Scientist: How does a small protein grip a surface where exposed hydrophobic strands lie beside acidic loops and arginines? That is the problem at this site on a bacterial MazF family transcriptional regulator, which an 83-residue minibinder faces with two helices.

The target is: MSQSPRRGDIWITDTGIRVLIISSTVYNEIPSEPTVIVVPVFDTEPDTGFGVDLGENDWAAPGLIASLRKARLTELRRRIGIQALTDVNNMLFRILATPDR

The starting binder is: NSEIVSLKLSDAGISHSPDDPAFNLLRIALHTLVGKESVRVDKNGIITFPRLDEEKIIELRDFIDIFGSEETKRILKKLLFGE

Structure prediction before any mutation:
């Protein structure tokens, strides 16, 4: 079993928070890098208008981006499918990279 | 028995507007922890929700620490935990 966090993983932290790994697996495997980039995952649709349905009662909130120490990740919950990851990518691009009119 | 917590947002300088980042983060966190229907905000900026057990308080504090800006963390810790 892999212990390294991968892009598209949902992990549970040591305090019970679900997070989705959005940093690339190549980035996450850098030994000198102590953190990964995450967004929170909720069991219902977030009230932000930018939630992404990941299936299996997991909803990403990509507008809340954080750097989190890898050591805080205690349990791999699951890996999301390619379509869900694409939906997250599209929402991130809408939030970050949509051209000004 | 359930106890209801009431906090006045203005005591920490929080407006009850979605444009206020501290209010927005607080609302999202509470909705997730206790459900949307259990959280109320009235026109006077008083937020009410069921008292959180110790595990939920730890989760709430950590969520704020992870996802809040430095200013939002300071504001919400003062409102929620008296810090």
């Amino acid at each position: 079993m892999s212990q390294s966090p991968r892009r598209g993983d949902i992990w549970i932290t040591d305090t019970g928070i679900r997070v989705l790994i959005i940093s690339s697996t190549v980035y996450n495997e850098i030994p000198s890098e102590p953190t990964v980039i995450v967004v929170p995952v909720f069991d219902t649709e977030p009230d932000t208008g930018f939630g992404v349905d990941l299936g299996e009662n997991d909803w990403a909130a990509p507008g809340l981006i954080a750097s989190l120490r890898k050591a805080r990740l205690t349990e791999l919950r699951r890996r999301i499918g390619i379509q869900a990851l694409t939906d997250v990518n599209n929402m991130l691009f809408r939030i970050l990279a949509t051209p000004d009119r | 028995n359930s106890e209801i917590v009431s906090l006045k947002l203005s005591d920490a300088g929080i407006s009850h507007s979605p444009d206020d980042p501290a209010f927005n983060l607080l609302r999202i966190a509470l909705h997730t922890l206790v459900g949307k229907e259990s959280v109320r905000v009235d026109k006077n900026g008083i937020i009410t929700f069921p008292r959180l057990d110790e595990e939920k308080i730890i989760e709430l504090r950590d969520f704020i620490d992870i996802f809040g800006s430095e200013e939002t963390k300071r504001i919400l810790k003062k409102l929620l935990f008296g810090e």

Colleague: All the structures and binding effects here come from computation, not measurement. Each variant is compared with the template, meaning the best design so far.

Scientist: What comes of Glu59 to Lys, in the binder's second helix?

Colleague: The modelled interaction gets stronger, and Lys59 enters the template. Glu59 rests against target Ile17, whereas lysine only grazes Thr15, Gly16 and Ile17. Packing doesn't explain the gain; perhaps removing a negative charge suits this acid-rich site.

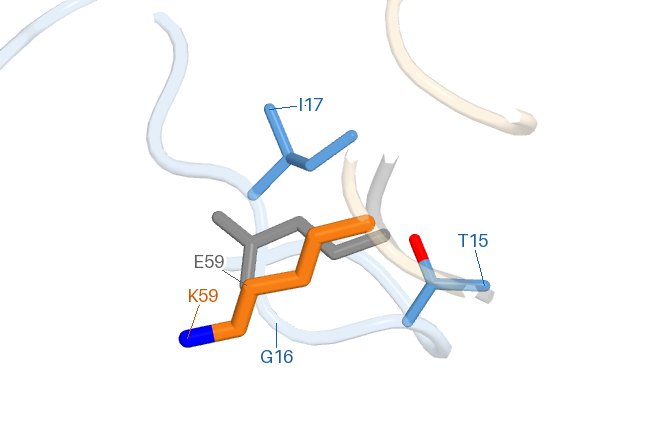
Glu59 to Lys is shown with the old side chain gray, the new one orange, and target Thr15, Gly16 and Ile17 blue. These views use one predicted model apiece and draw its polar contacts as dashes; the text follows the consensus of the predictions, so the two can differ.

Scientist: And Thr32 to Val in the first helix, with Ile58 to Ala in the second?

Colleague: The modelled interface deteriorates. Valine keeps threonine's contact with target Phe42, but alanine loses isoleucine's contact with Thr15. Binder Arg27 also loses its hydrogen bond to the target's Asp47 backbone. Either replacement could be responsible.

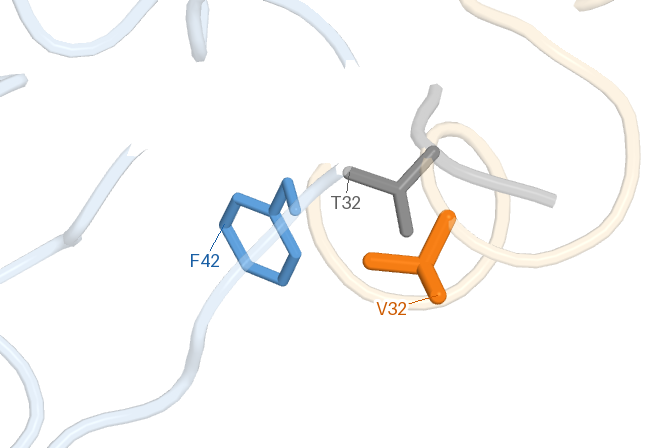
Thr32 to Val is shown beside target Phe42.

Scientist: What about His31 to Lys, in the first helix?

Colleague: It is computed to be unfavorable. Histidine only brushes target Asp47, while lysine forms a salt bridge with it. However, binder Arg27 loses its hydrogen bond to that residue's backbone, and binder Ile58 leaves target Thr15. The new pairing may cost more than it supplies.

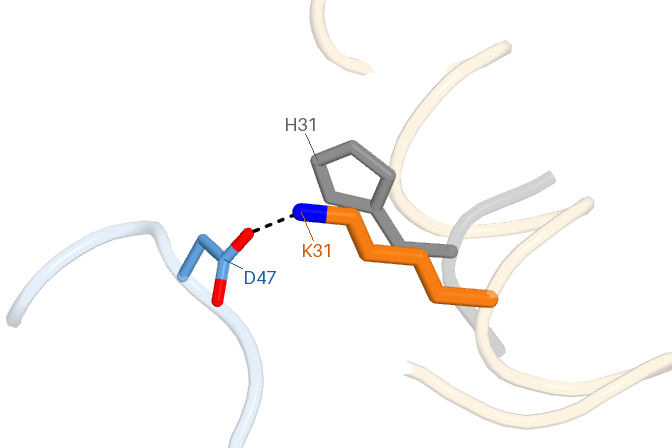
His31 to Lys is shown beside target Asp47.

Scientist: Suppose we combine Arg27 to Trp and Thr32 to Trp in the first helix with Ile66 to Tyr in the second?

Colleague: The modelled interaction gets much weaker, with no reliable binding arrangement. In the template, these positions meet target Asp47, Phe42 and Leu68, respectively. Large rings may crowd the interface, and tryptophan cannot reproduce arginine's salt bridge.

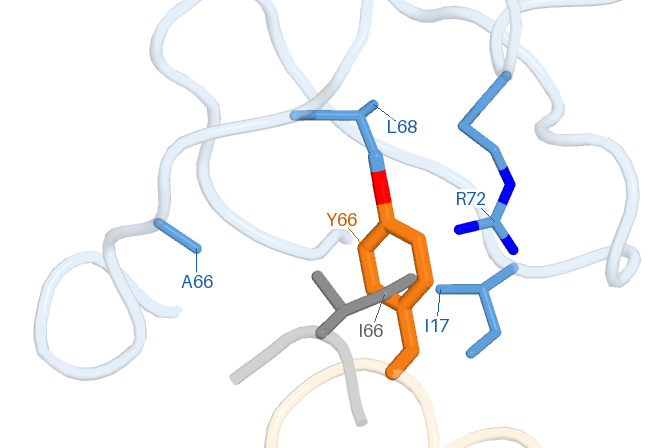
Ile66 to Tyr appears with target Ile17, Ala66, Leu68 and Arg72.

Scientist: How does Lys59 to His fare with Ile66 to Gln?

Colleague: That pair is computed to be strongly unfavorable, and the binder's placement becomes uncertain. Lys59 touches the target only lightly, while Ile66 sits against target Leu68. A polar amide may suit that hydrophobic neighbor poorly, though its effect isn't isolated.

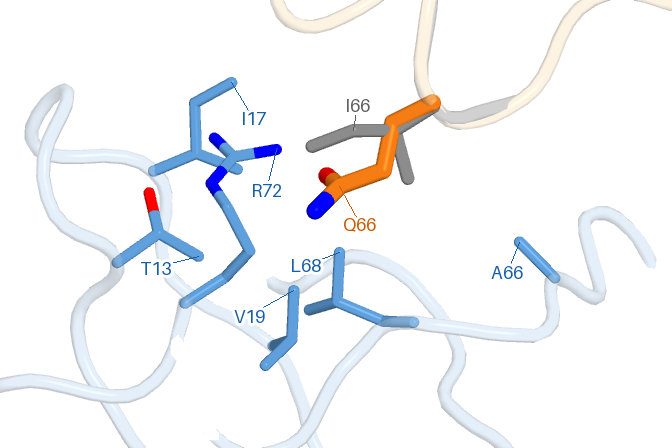
Ile66 to Gln is overlaid on the template's pose, near target Ile17, Val19, Ala66 and Leu68.

Scientist: Take Ile28 to Val, Lys59 to Met and Asp62 to Asn together.

Colleague: The modelled interface deteriorates sharply, leaving no trustworthy geometry. Ile28, in the first helix, normally contacts target Phe42, Thr48 and Leu64. Asp62, in the second, hydrogen-bonds to target Thr15 and forms a salt bridge with Arg72. Shortening one and neutralizing the other could loosen both helices' hold; methionine's share is unknown.

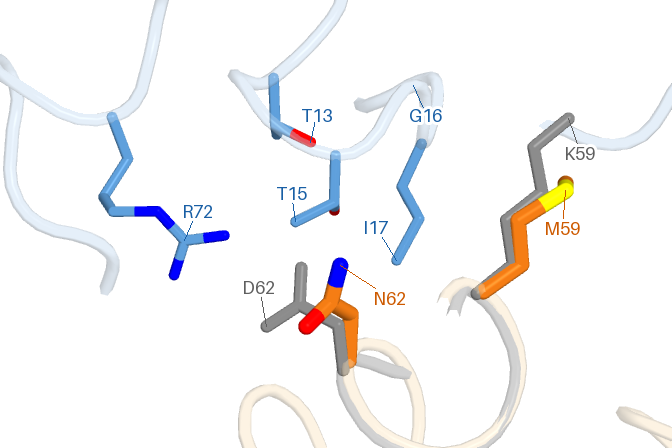
Asp62 to Asn and Lys59 to Met are overlaid on the template's pose, near target Thr15, Ile17 and Arg72.

Scientist: What if Lys59 to Met accompanies Ile66 to Thr?

Colleague: The modelled interaction is far weaker, and the complex cannot be placed with confidence. Threonine is branched like isoleucine but smaller and more polar, so it may cover target Leu68 poorly. Losing the charge of binder Lys59 could contribute too.

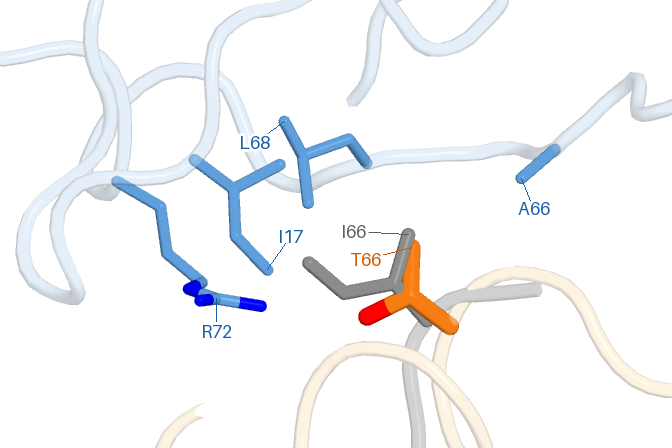
Ile66 to Thr appears with target Ile17, Ala66, Leu68 and Arg72.

Scientist: And Lys59 to Leu alone?

Colleague: That is computed to be unfavorable. Leucine settles against target Thr15 and Gly16, which lysine merely skims, but binder Ile58 loses its own contact with Thr15. Closer packing here apparently fails to compensate for that loss or for the missing charge.

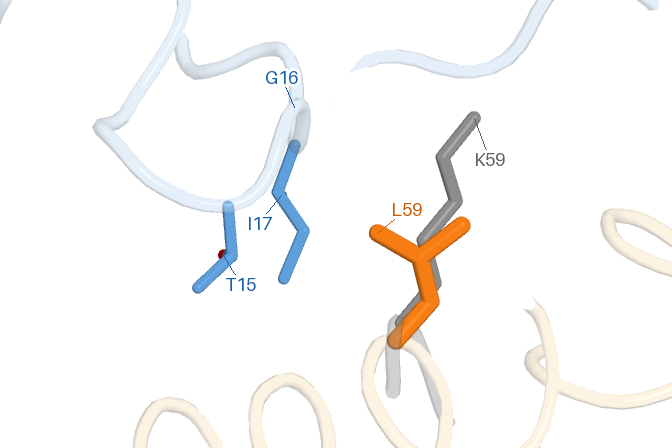
Lys59 to Leu is shown beside target Thr15, Gly16 and Ile17.

Scientist: What happens with Asp62 to Asn and its neighbor Phe63 to Leu?

Colleague: The modelled interface deteriorates greatly, and no dependable arrangement emerges. Asparagine lacks the charge that pairs with target Arg72, and leucine lacks the ring that lies against target Pro40 and Phe42. Both losses plausibly matter.

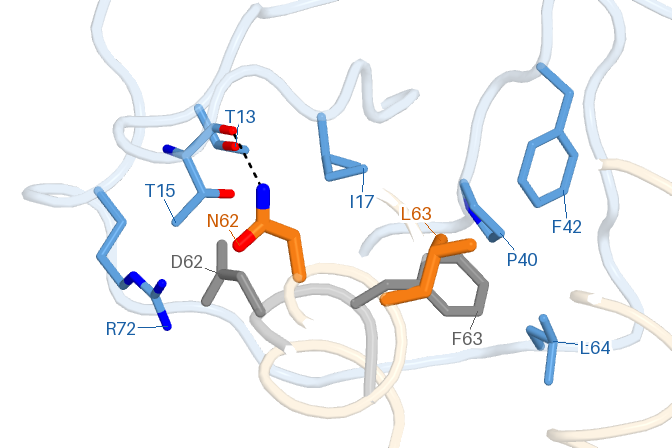
Asp62 to Asn and Phe63 to Leu appear with target Thr15, Pro40, Phe42 and Arg72.

Scientist: How about Ile4 to Glu, in the binder's first strand, with Thr32 to Glu?

Colleague: The modelled interface improves, and both join the template. Position 4 makes no lasting target contact before or after. Glu32 keeps threonine's contact with target Phe42, adding a salt bridge to Arg18 and a hydrogen bond to the Asp43 backbone, despite that aspartate's nearby negative charge. Those contacts may help, but the pair shares the credit.

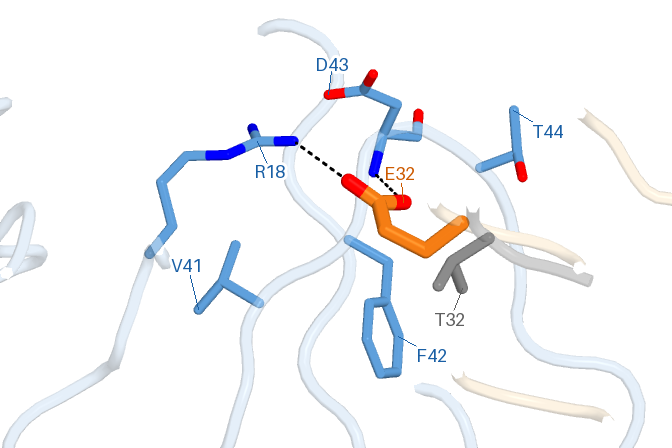
Thr32 to Glu is shown with target Arg18, Phe42 and Asp43.

Scientist: What do Asp62 to His and Ile66 to Asn do?

Colleague: They make the modelled interaction much weaker, with the binder's position unresolved. Histidine cannot supply aspartate's negative charge to target Arg72, and asparagine is probably a poor substitute for isoleucine against target Leu68.

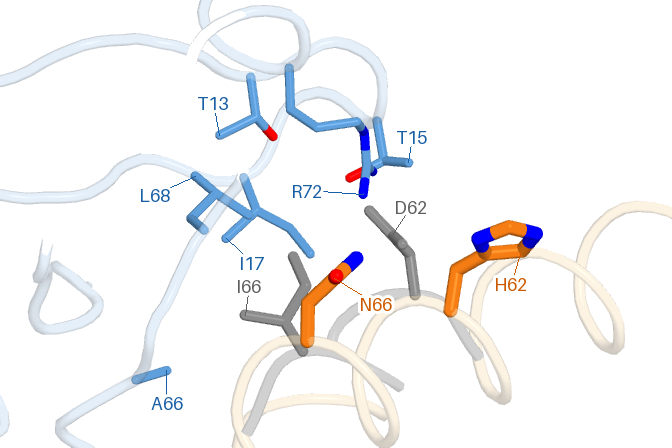
Asp62 to His and Ile66 to Asn appear with target Thr15, Ile17, Leu68 and Arg72.

Scientist: Consider Leu25 to Phe in the first helix, Lys36 to Met in a loop, and Phe67 to Tyr in the second helix.

Colleague: Together they are computed to be highly unfavorable, yielding no credible binding geometry. In the template, Leu25 meets target Leu64, Lys36 grazes Asp47, and Phe67 nestles among target Val38, Val39, Pro40, Leu64 and Ala66. That hydrophobic patch may not tolerate extra bulk or a hydroxyl.

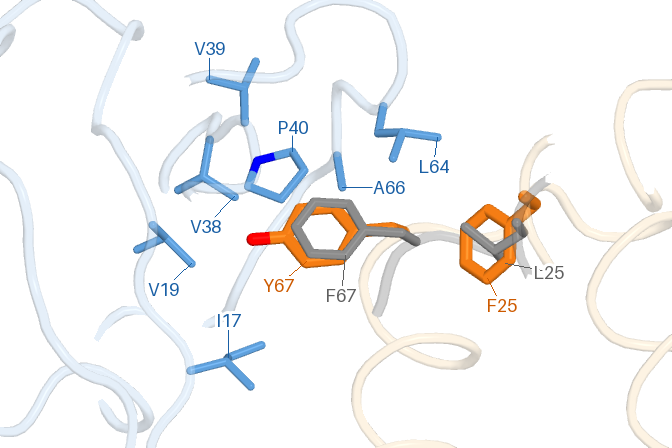
Phe67 to Tyr and Leu25 to Phe appear with target Val38, Val39, Pro40, Leu64 and Ala66.

Scientist: And Phe63 to Tyr?

Colleague: The modelled interaction gets stronger, so Tyr63 is carried forward. The ring keeps target Ile17 and Phe42 but leaves Pro40. Binder Lys59 now leans on Ile17 while Asp62 ceases to, and binder Ile28 loses target Leu64. The hydroxyl is the only chemical difference, yet these shifts don't clearly explain its benefit.

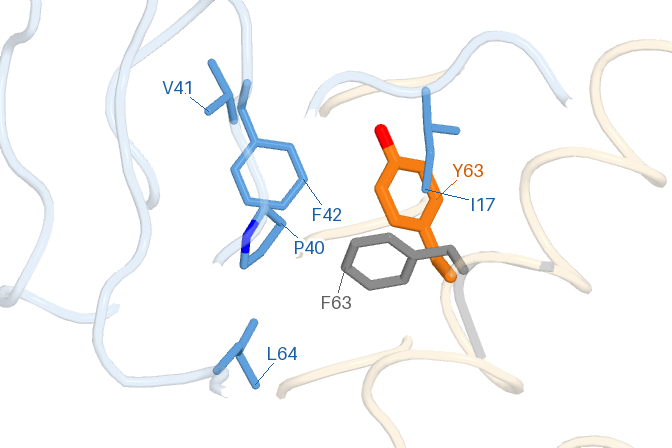
Phe63 to Tyr is shown with target Ile17, Pro40, Val41 and Phe42.

Scientist: What does Asp62 to Lys do by itself?

Colleague: The modelled interface deteriorates severely, with no reliable placement. Although Asp62 lies near the like charge of target Asp14, it bonds with Thr15 and Arg72. Lysine would bring positive charge toward that arginine, which suggests Arg72 matters more here than Asp14.

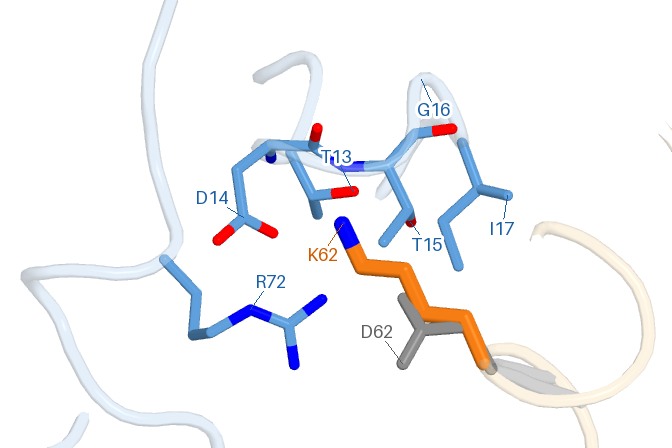
Asp62 to Lys is overlaid on the template's pose, near target Asp14, Thr15 and Arg72.

Scientist: What about Glu32 to Thr, restoring the starting residue?

Colleague: The modelled interaction is essentially unchanged, and Glu32 stays. Threonine gives up the salt bridge to target Arg18 but avoids repelling Asp43, keeping both the backbone hydrogen bond there and the Phe42 contact. Elsewhere, binder Tyr63 gains a hydrogen bond to the target's Val41 backbone, and binder Ile28 trades target Thr48 for Pro46. The salt bridge seems dispensable in this setting.

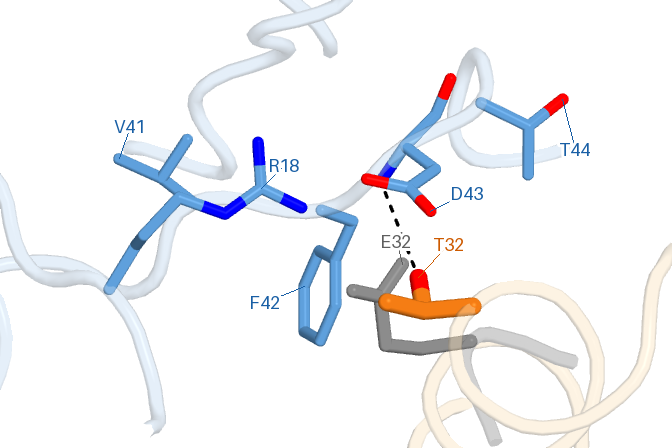
Glu32 to Thr is shown with target Arg18, Val41, Phe42 and Asp43.

Scientist: And Tyr63 to Met?

Colleague: The modelled interaction gets weaker. Methionine still reaches target Ile17 and Phe42, while binder Asp62 regains Ile17 and Lys59 loses it. With such similar partners, a rigid aromatic ring may simply fit better than a flexible chain.

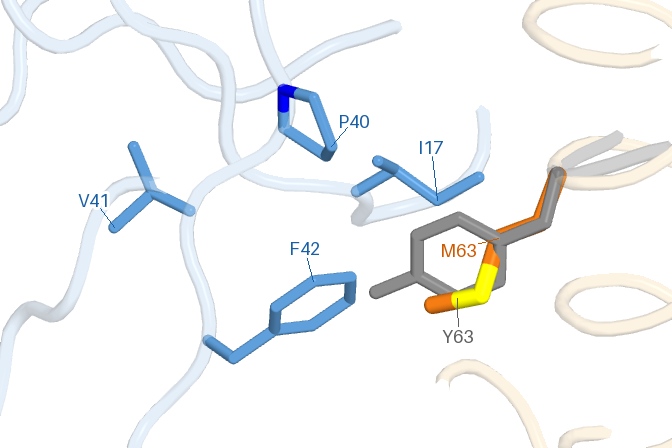
Tyr63 to Met appears with target Ile17, Pro40, Val41 and Phe42.

Scientist: How do Asn24 to Thr, Ile28 to Leu and His31 to Gln fare, all in the first helix?

Colleague: The set is computed to be favorable and enters the template. Position 24 still only skims target Thr48. Leu28 retains target Phe42 and Thr48 and adds Pro46, while Gln31 turns a glancing contact with Asp47 into a hydrogen bond. Binder Arg27 now also rests against Asp47, and Lys36 bonds to the target's Glu45 backbone. A closer fit to this loop is a likely reason, though no replacement is isolated.

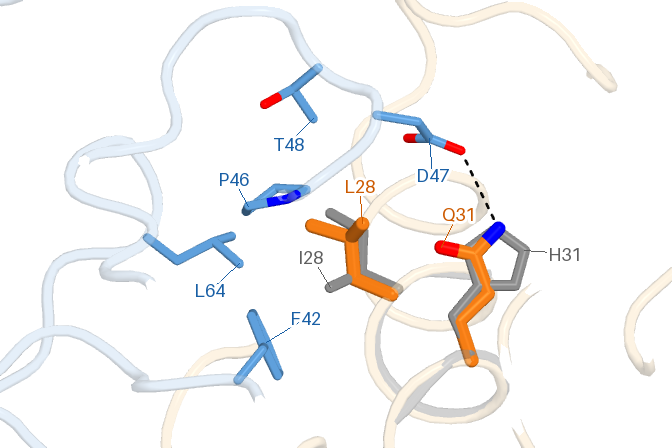
Ile28 to Leu and His31 to Gln appear with target Phe42, Pro46, Asp47 and Thr48.

Scientist: What follows from Leu28 to Phe with Glu32 to Lys?

Colleague: The modelled interface deteriorates greatly. Phenylalanine keeps leucine's partners. Lys32 pairs with target Asp43 but places like charge beside Arg18, formerly a salt-bridge partner, and binder Lys36 loses its bond to target Glu45. Repulsion, crowding by the ring, or both could be responsible.

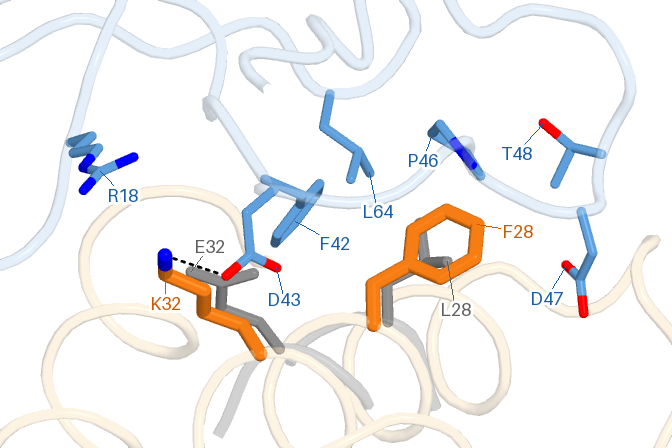
Leu28 to Phe and Glu32 to Lys appear with target Arg18, Phe42, Asp43 and Pro46.

Scientist: And Arg27 to Lys with Glu32 to Asn?

Colleague: That is computed to be unfavorable. Lys27 preserves the salt bridge to target Asp47 without arginine's packing against it. Asn32 keeps target Phe42 and the Asp43 backbone bond but loses Arg18 and the packing against Asp43. Since threonine manages without Arg18, reduced packing may be the better explanation.

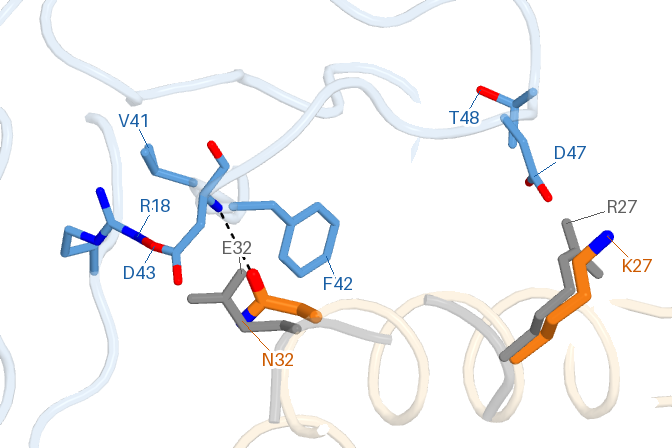
Glu32 to Asn and Arg27 to Lys appear with target Arg18, Phe42, Asp43 and Asp47.

Scientist: Which design ranks highest overall?

Colleague: The template carrying Glu4, Thr24, Leu28, Gln31, Glu32, Lys59 and Tyr63. Its interface is confidently predicted, and its modelled interaction is far stronger than the starting binder's.

Its sequence is: NSEEVSLKLSDAGISHSPDDPAFTLLRLALQELVGKESVRVDKNGIITFPRLDEEKIIKLRDYIDIFGSEETKRILKKLLFGE

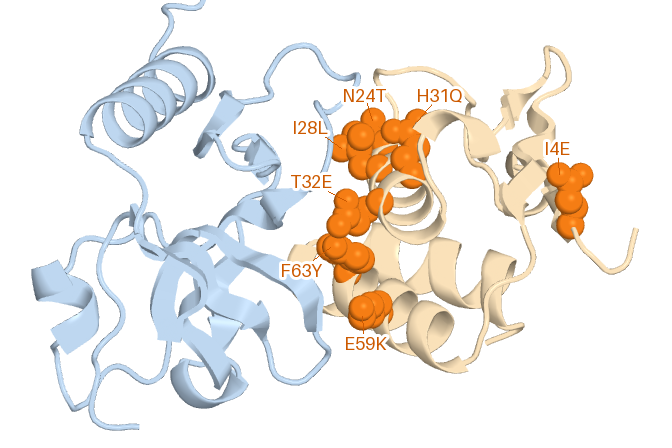
The whole final complex shows the target pale blue, the binder pale orange, and side chains that differ from the start as orange spheres.

Scientist: So what does this target want from a binder?

Colleague: On the second helix, the predictions favor hydrophobic coverage: Tyr63 against target Ile17 and Phe42, Ile66 against Leu68, and Phe67 in the patch around Pro40. Alongside these, they favor a negative Asp62 facing target Arg72, with Ile58 against Thr15 and lysine over glutamate or leucine at binder position 59.

On the first helix, they favor Leu28 against target Phe42 and Pro46, with Arg27 and neutral Gln31 engaging target Asp47. Binder position 32 accepts glutamate or threonine, each able to bond to the target's Asp43 backbone.

The predictions most clearly disfavor lysine at binder position 62, and to a lesser degree lysine at 31 or methionine at 63. Polar replacements at 66, larger rings in the first helix, lysine at 32 and tyrosine at 67 also look risky, though that evidence comes only from combined replacements.